Target, UPF0434 protein N838_29385 from Chromatiaceae: MALWHDRALAPNLGLGPPPAGPSTWPQPENESPVMLNKTLLDILVCPVTKGPLHYDRDQAELISVAGRLAYPIRNDIPILLEDEARALSDDEVAHWRQR

Starting minibinder: SHLSKKEKINVMEEFFNYVSGVILEDLGSGSKFAHKLIKALSDIVTRLKNGEADEKLKKDFEKWVKDNYKDIKKSKIVASIVVTFFILIDIIIN

Modelled complex:
């Protein structure tokens, strides 16, 4: 499952059943497991502050600057639970505030 | 975001379709609670698609969660899915 940083919707790519009829191979099927997509990431908010979240692809986290929290993403599920969140350092807050 | 209410409901439906499989993997396909949870989430999506994006929907889901909290809290994955549903409901209503 891949997550996309830009605002354009990335196509969901996956492997479905073999194509019927005149086949195209490889299968350009969008029956891949639904992954955490950019649209969902764009609309989610911090459950603590109701503020925006930044997606950190490298750390697989959703960053709440106002809450000073980083929520993990596990198995493409955002773990928006305060007690699972990591506290941001002051340097991290400064970094994401400037984004 | 600039998404319409309909587009937001579509995102929520997409999320529901994905997490239905995750719930079954996490709790087991024979789990009675897994199927109860999937039905409850499905009912929320259906009500939203039928134009019931209102405070009654939100309160009904809050009550359902309260009544099932013991089972929900046993899995961080399940708890996270429920929280995400609350967030999405709020976004769609407001």

All structures here were computed, so every effect on binding is a prediction rather than a measurement.

The first step, Ile77Met, was predicted to bind far more tightly than the starting sequence. Binder Ile77, in helix 4, had no steady contact, whereas methionine reached the target's loop residues Asn75 and Ile77, probably helped by its longer, flexible chain. The pose shifted, bringing binder Val19 and Ile81 against target Ile77 too. This variant became the parent sequence.

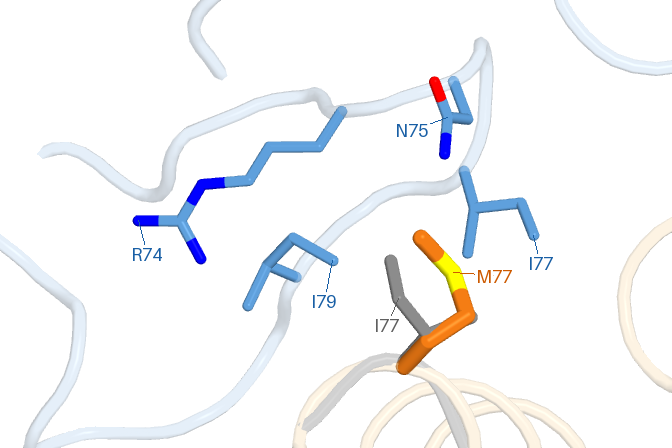
Ile77Met near target Arg74, Asn75, Ile77 and Ile79, with the old side chain gray, the new one orange and target residues blue. The close-ups each come from a single predicted structure, whose polar contacts are dashed; the discussion ignores those that don't recur across predictions.

With Val11Met, in helix 1, modeled binding got much worse. Methionine kept valine's contacts with target Thr39 and Leu40 and added Ile43, but the binder moved: its Val19 and Ile81 left target Ile77, and its Val83 left target Leu80. The extra length seemed to fit poorly against this target helix.

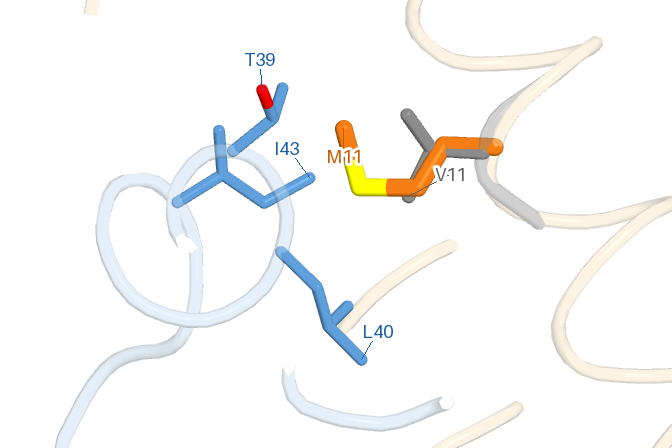
Val11Met beside target Thr39, Leu40 and Ile43.

Applied to helix 4, Ala79Phe was predicted to harm binding. Alanine had only grazed target Leu81, while the ring lay against Leu15, Pro18 and Leu81. The shifted binder also met target Pro19 and Trp25, but its Val83 lost target Leu80, a contact that may have mattered more than those gained.

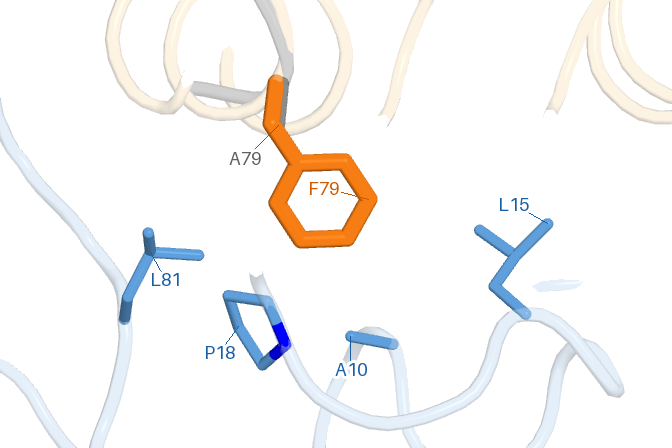
Ala79Phe with target Ala10, Leu15, Pro18 and Leu81.

Compared with the parent sequence, Asn17Ser/Ser80Val showed a large loss of computed affinity. Binder Asn17, in helix 1, had lacked a steady partner, and Ser80, in helix 4, had rested on target Ile79. The variant could not be placed reliably on the target, and neither swap could be blamed individually.

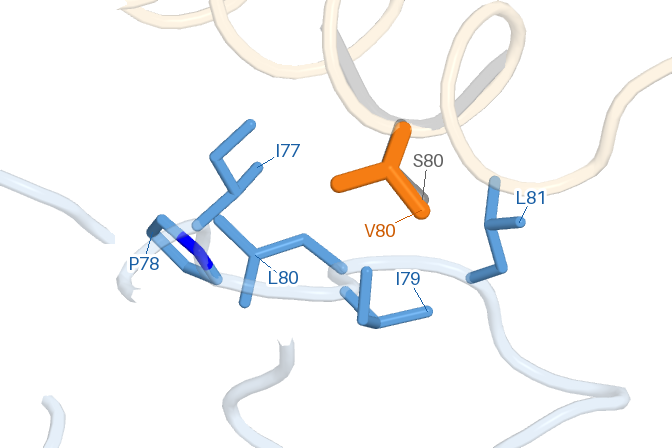
Ser80Val overlaid on the parent pose, with target residues Ile77 through Leu81.

The Ile87Phe variant was expected to lose much of its affinity. In helix 4, isoleucine had sat against target Pro47 and Leu80. A rigid aromatic ring may have been too large there, although no trustworthy pose emerged to confirm this.

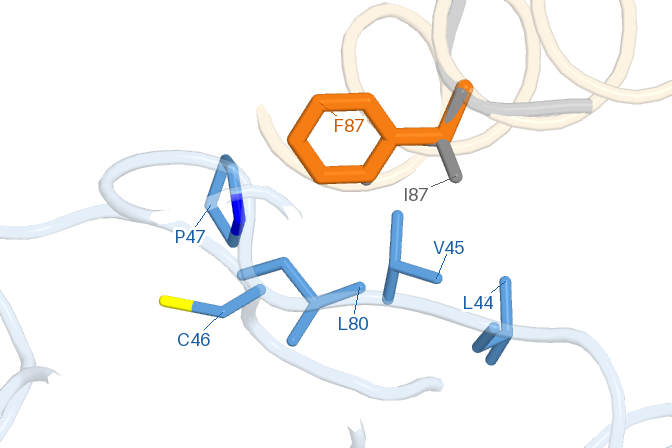
Ile87Phe overlaid on the parent pose, near target Leu44, Pro47 and Leu80.

The next step, Asn17Met, was modeled as binding far less tightly than the parent sequence. The pose changed, but neither side chain held a steady contact with the target, so the contacts left the loss unexplained.

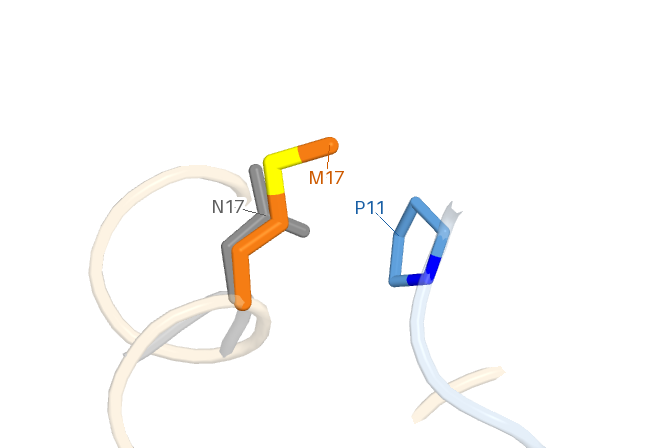
Asn17Met with target Pro11.

When it came to Glu13Ile/Ser80Ala, predicted binding got much worse. Binder position 13, in helix 1, made no lasting contact before or after. Ala80 kept target Ile79 and added Leu81. In the altered pose, binder Phe15 gained target Ile77, Met77 gained target Ile79, and Ile87 traded target Pro47 for Leu44. These contacts did not explain the loss, and this step could not separate the two swaps.

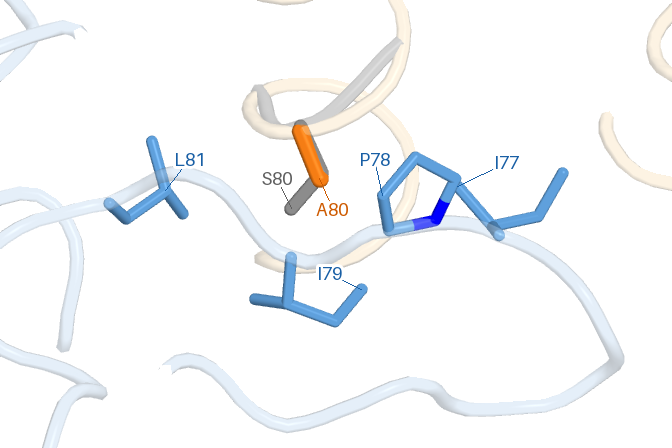
Ser80Ala among target Ile77, Pro78, Ile79 and Leu81.

In helix 4, Asp90Phe was predicted to be strongly detrimental. Aspartate had no regular partner, whereas phenylalanine leaned on target Lys50 in a shifted pose. That contact was perhaps a poor return for replacing a negative charge near a lysine with a bulky hydrophobic ring.

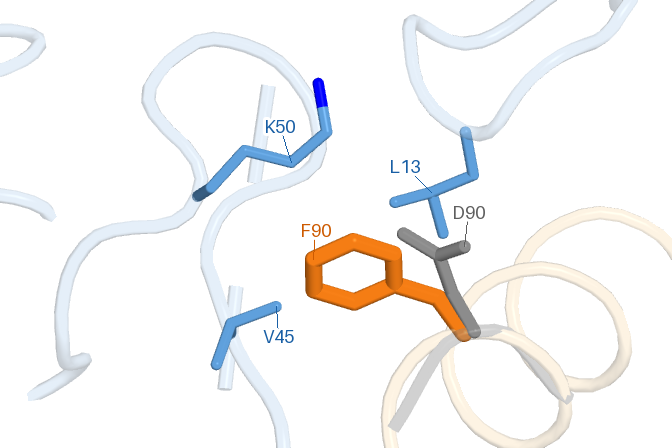
Asp90Phe near target Leu13, Val45 and Lys50.

Relative to the parent sequence, the binder carrying Phe86Gly showed a gain in predicted affinity. Neither residue at this helix 4 position touched the target consistently, but the pose adjusted and binder Met77 picked up target Ile79. Removing the ring may have helped indirectly, by letting the helix settle differently. The swap was carried forward.

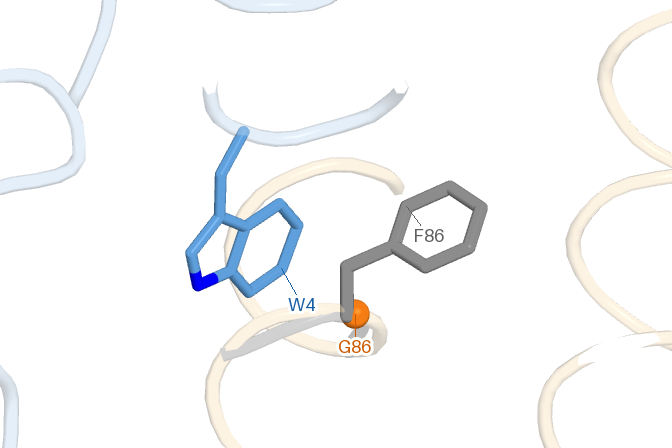
Phe86Gly with target Trp4.

The Ala79Lys variant was expected to keep roughly the affinity of the new parent sequence. Despite a change in pose, lysine lay against target Leu81 as alanine had, presumably using the hydrocarbon part of its chain. The parent sequence stayed as it was.

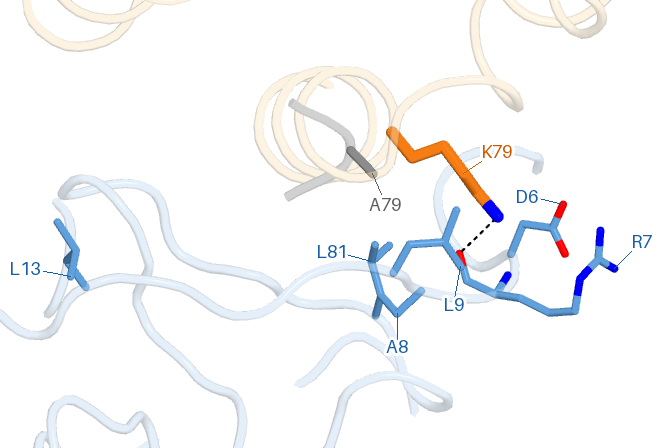
Ala79Lys with target Leu81, Leu13 and Asp6 through Leu9.

The Val19Leu variant bound far less tightly in the prediction. From helix 1, valine had pressed on target Ile77, which leucine only brushed. As the binder moved, its Ile91 gained target Val45 but its Met77 lost target Ile79. Both side chains are hydrophobic, so size and shape were the likely problem.

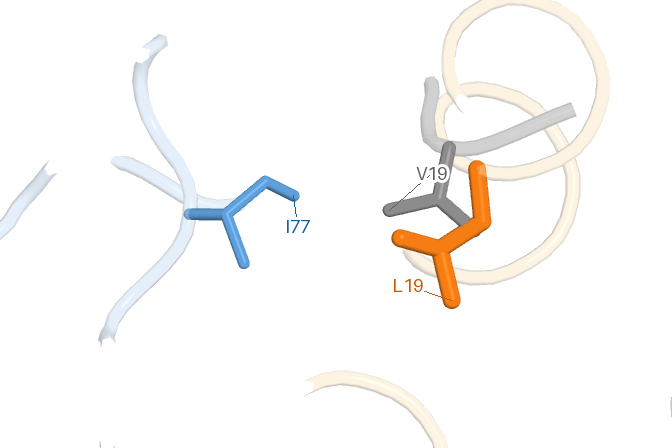
Val19Leu beside target Ile77.

With Ala79Lys/Ser80Ala, modeled binding got better. Binder Lys79 stayed on target Leu81 as the pose shifted, and Ala80 touched both target Ile79 and Leu81, where serine had reached only Ile79. Because Ala79Lys alone had been neutral, the gain pointed to Ser80Ala, at least alongside lysine. A methyl group plausibly suited these hydrophobic residues better than a hydroxyl. Both swaps entered the parent sequence.

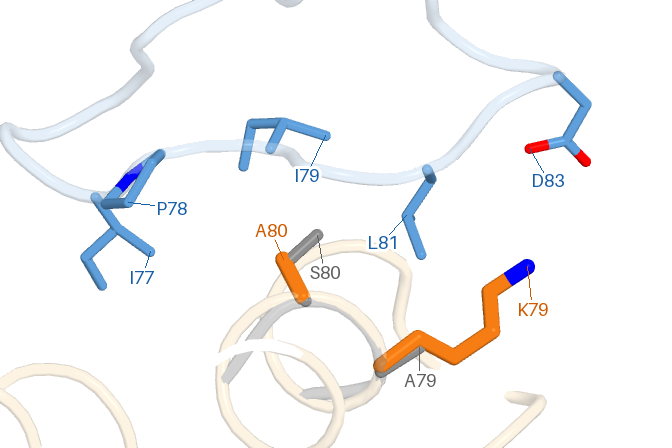
Ala79Lys/Ser80Ala with target Ile77, Pro78, Ile79, Leu81 and Asp83.

Applied to helix 1, Glu25Pro was predicted to be neutral. Neither residue engaged the target steadily. Binder Phe15 and Ile23 replaced Val19, Val22 and Ile81 against target Ile77, and binder Val11 gained target Ile43. Proline often distorts helices, but here the gains and losses apparently balanced. The swap was not kept.

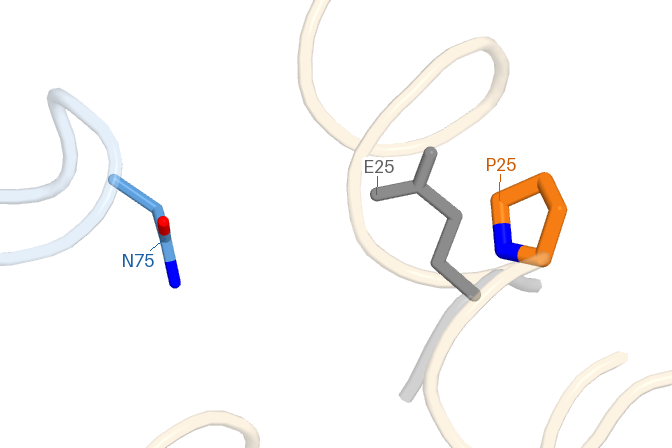
Glu25Pro with target Asn75.

Against the parent sequence, Glu13Asn showed essentially no change in computed affinity. The pose moved, but asparagine, polar like glutamate, likewise found no steady partner on the target. Glutamate was retained.

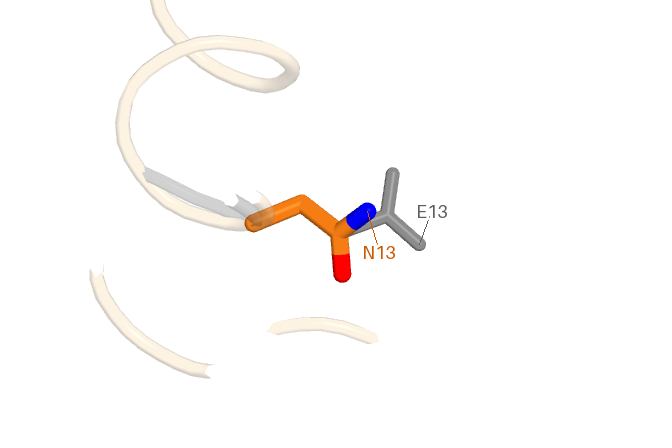
Glu13Asn, with no target residue close enough to be drawn.

The Lys79Asp/Val83Met variant was expected to bind about as well as the parent sequence. In helix 4, Asp79 still met target Leu81, and Met83 covered target Leu80 and Leu81 as valine had. Binder Lys76 gained a salt bridge to target Asp83 without evident net benefit, and the pair was not adopted.

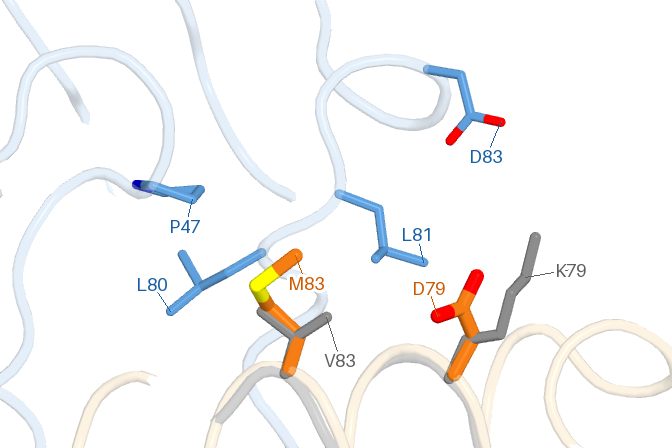
Lys79Asp/Val83Met near target Pro47, Leu80, Leu81 and Asp83.

The Tyr18Thr variant was modeled as binding about as tightly as the parent sequence. In helix 1, tyrosine had contacted target Met35, Asp76 and Ile77 and hydrogen-bonded to the backbone of target Asn75. Threonine, in a shifted pose, merely skimmed Met35 and Ile77. Tyrosine stayed, though it seemed to contribute less than its contacts suggested.

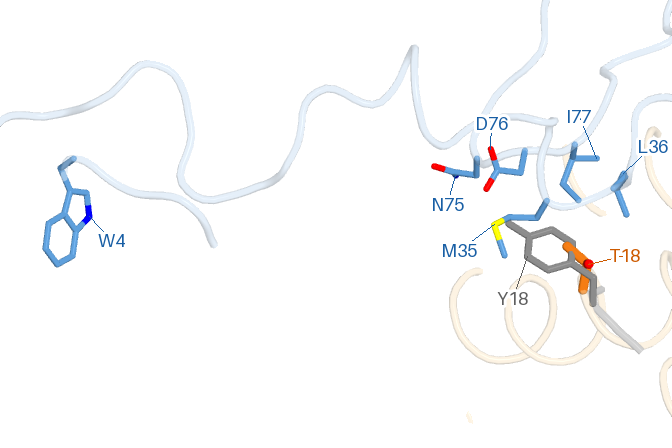
Tyr18Thr with target Met35, Asn75, Asp76 and Ile77.

As for Glu13Tyr, predicted binding got worse. The pose shifted, with no steady contact from either side chain to explain the loss. Together with the neutral asparagine, this hinted that binder position 13 disfavored more hydrophobic residues, and that isoleucine may have been the liability in Glu13Ile/Ser80Ala.

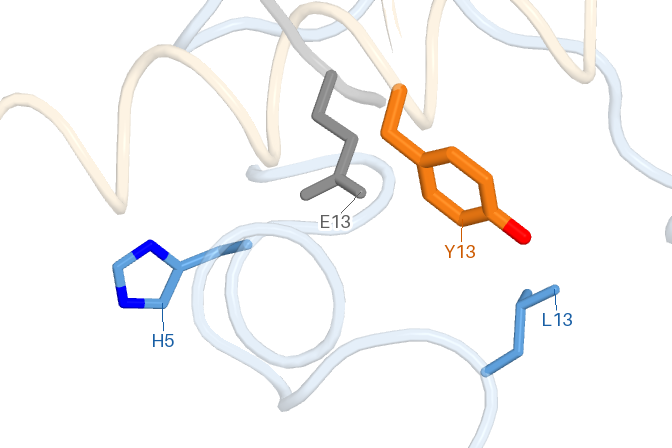
Glu13Tyr with target His5 and Leu13.

Applied together, Leu3Gln/Tyr18Asp were predicted to be neutral. In a binder loop, Gln3 kept leucine's contact with target Thr39 and added Ile43. Asp18 held none of tyrosine's contacts, and binder Ile81 lost target Ile77. The ring again appeared dispensable, although glutamine could have compensated. Neither swap was kept.

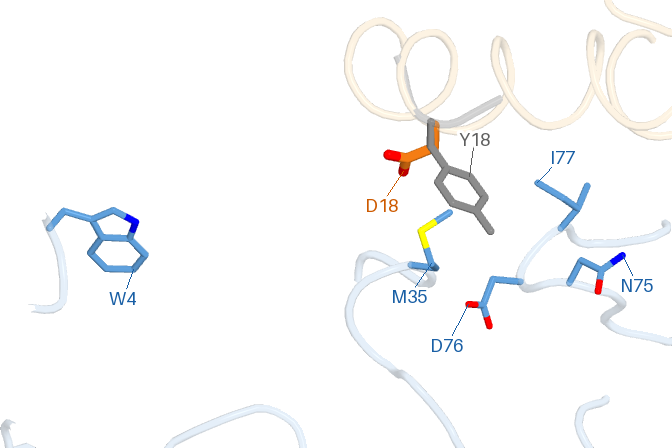
Tyr18Asp near target Met35, Asn75, Asp76 and Ile77.

Compared with the parent sequence, Leu3Phe/Ala80Val showed a large loss of predicted affinity. Binder Phe3 added target Asp42 and Ile43 to Thr39, and Val80 kept target Ile79 and Leu81. In the shifted pose, binder Val11 gained target Ile43, but Tyr18, Val19 and Met77 lost target Asp76, Ile77 and Ile79, respectively. Both variants with Val80 fared badly, suggesting crowding by its branched side chain, though it was never tested alone.

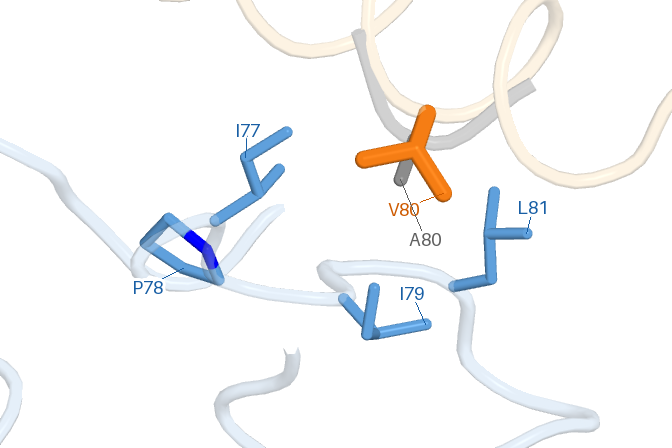
Ala80Val among target Ile77, Pro78, Ile79 and Leu81.

The best design overall was Ile77Met/Ala79Lys/Ser80Ala/Phe86Gly, which had a confidently modeled interface and was predicted to bind far better than the start.

Final sequence: SHLSKKEKINVMEEFFNYVSGVILEDLGSGSKFAHKLIKALSDIVTRLKNGEADEKLKKDFEKWVKDNYKDIKKSKMVKAIVVTFGILIDIIIN

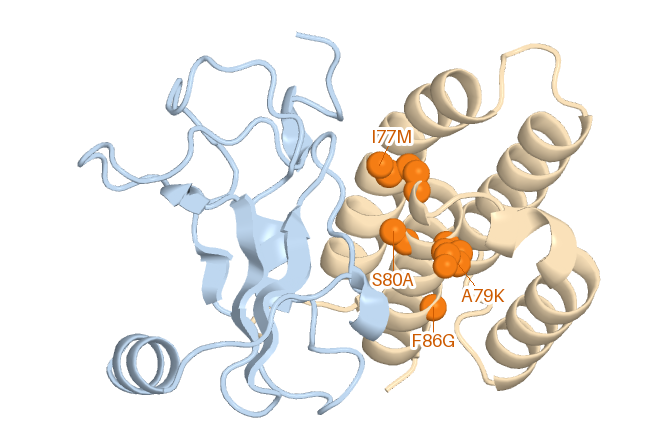
The whole final complex, with the target pale blue, the binder pale orange and the side chains that differ from the start as orange spheres.

Overall, the predictions favored close hydrophobic packing on the target loop from Ile77 to Leu81. On the binder, that meant a long, flexible methionine at 77, a small alanine at 80 and a compact valine at 19, supported by Val22, Ile81 and Val83, with glycine preferred to phenylalanine at 86. Binder Val11, Phe15 and Leu88 covered the target patch of Thr39, Leu40, Ile43 and Leu44. Binder Glu14 hydrogen-bonded to target Asn37 and Lys76 formed a salt bridge with target Glu84, though neither was varied.

Binder position 18 tolerated smaller polar residues and 79 tolerated charge, while 13 and 17 were best left with polar side chains like their original glutamate and asparagine. The predictions disfavored extra bulk at 11 and 19, phenylalanine at 79, 87 or 90, and probably valine at 80. Larger side chains often added local contacts while pulling the binder off parts of the target loop, and predicted binding fell when they did.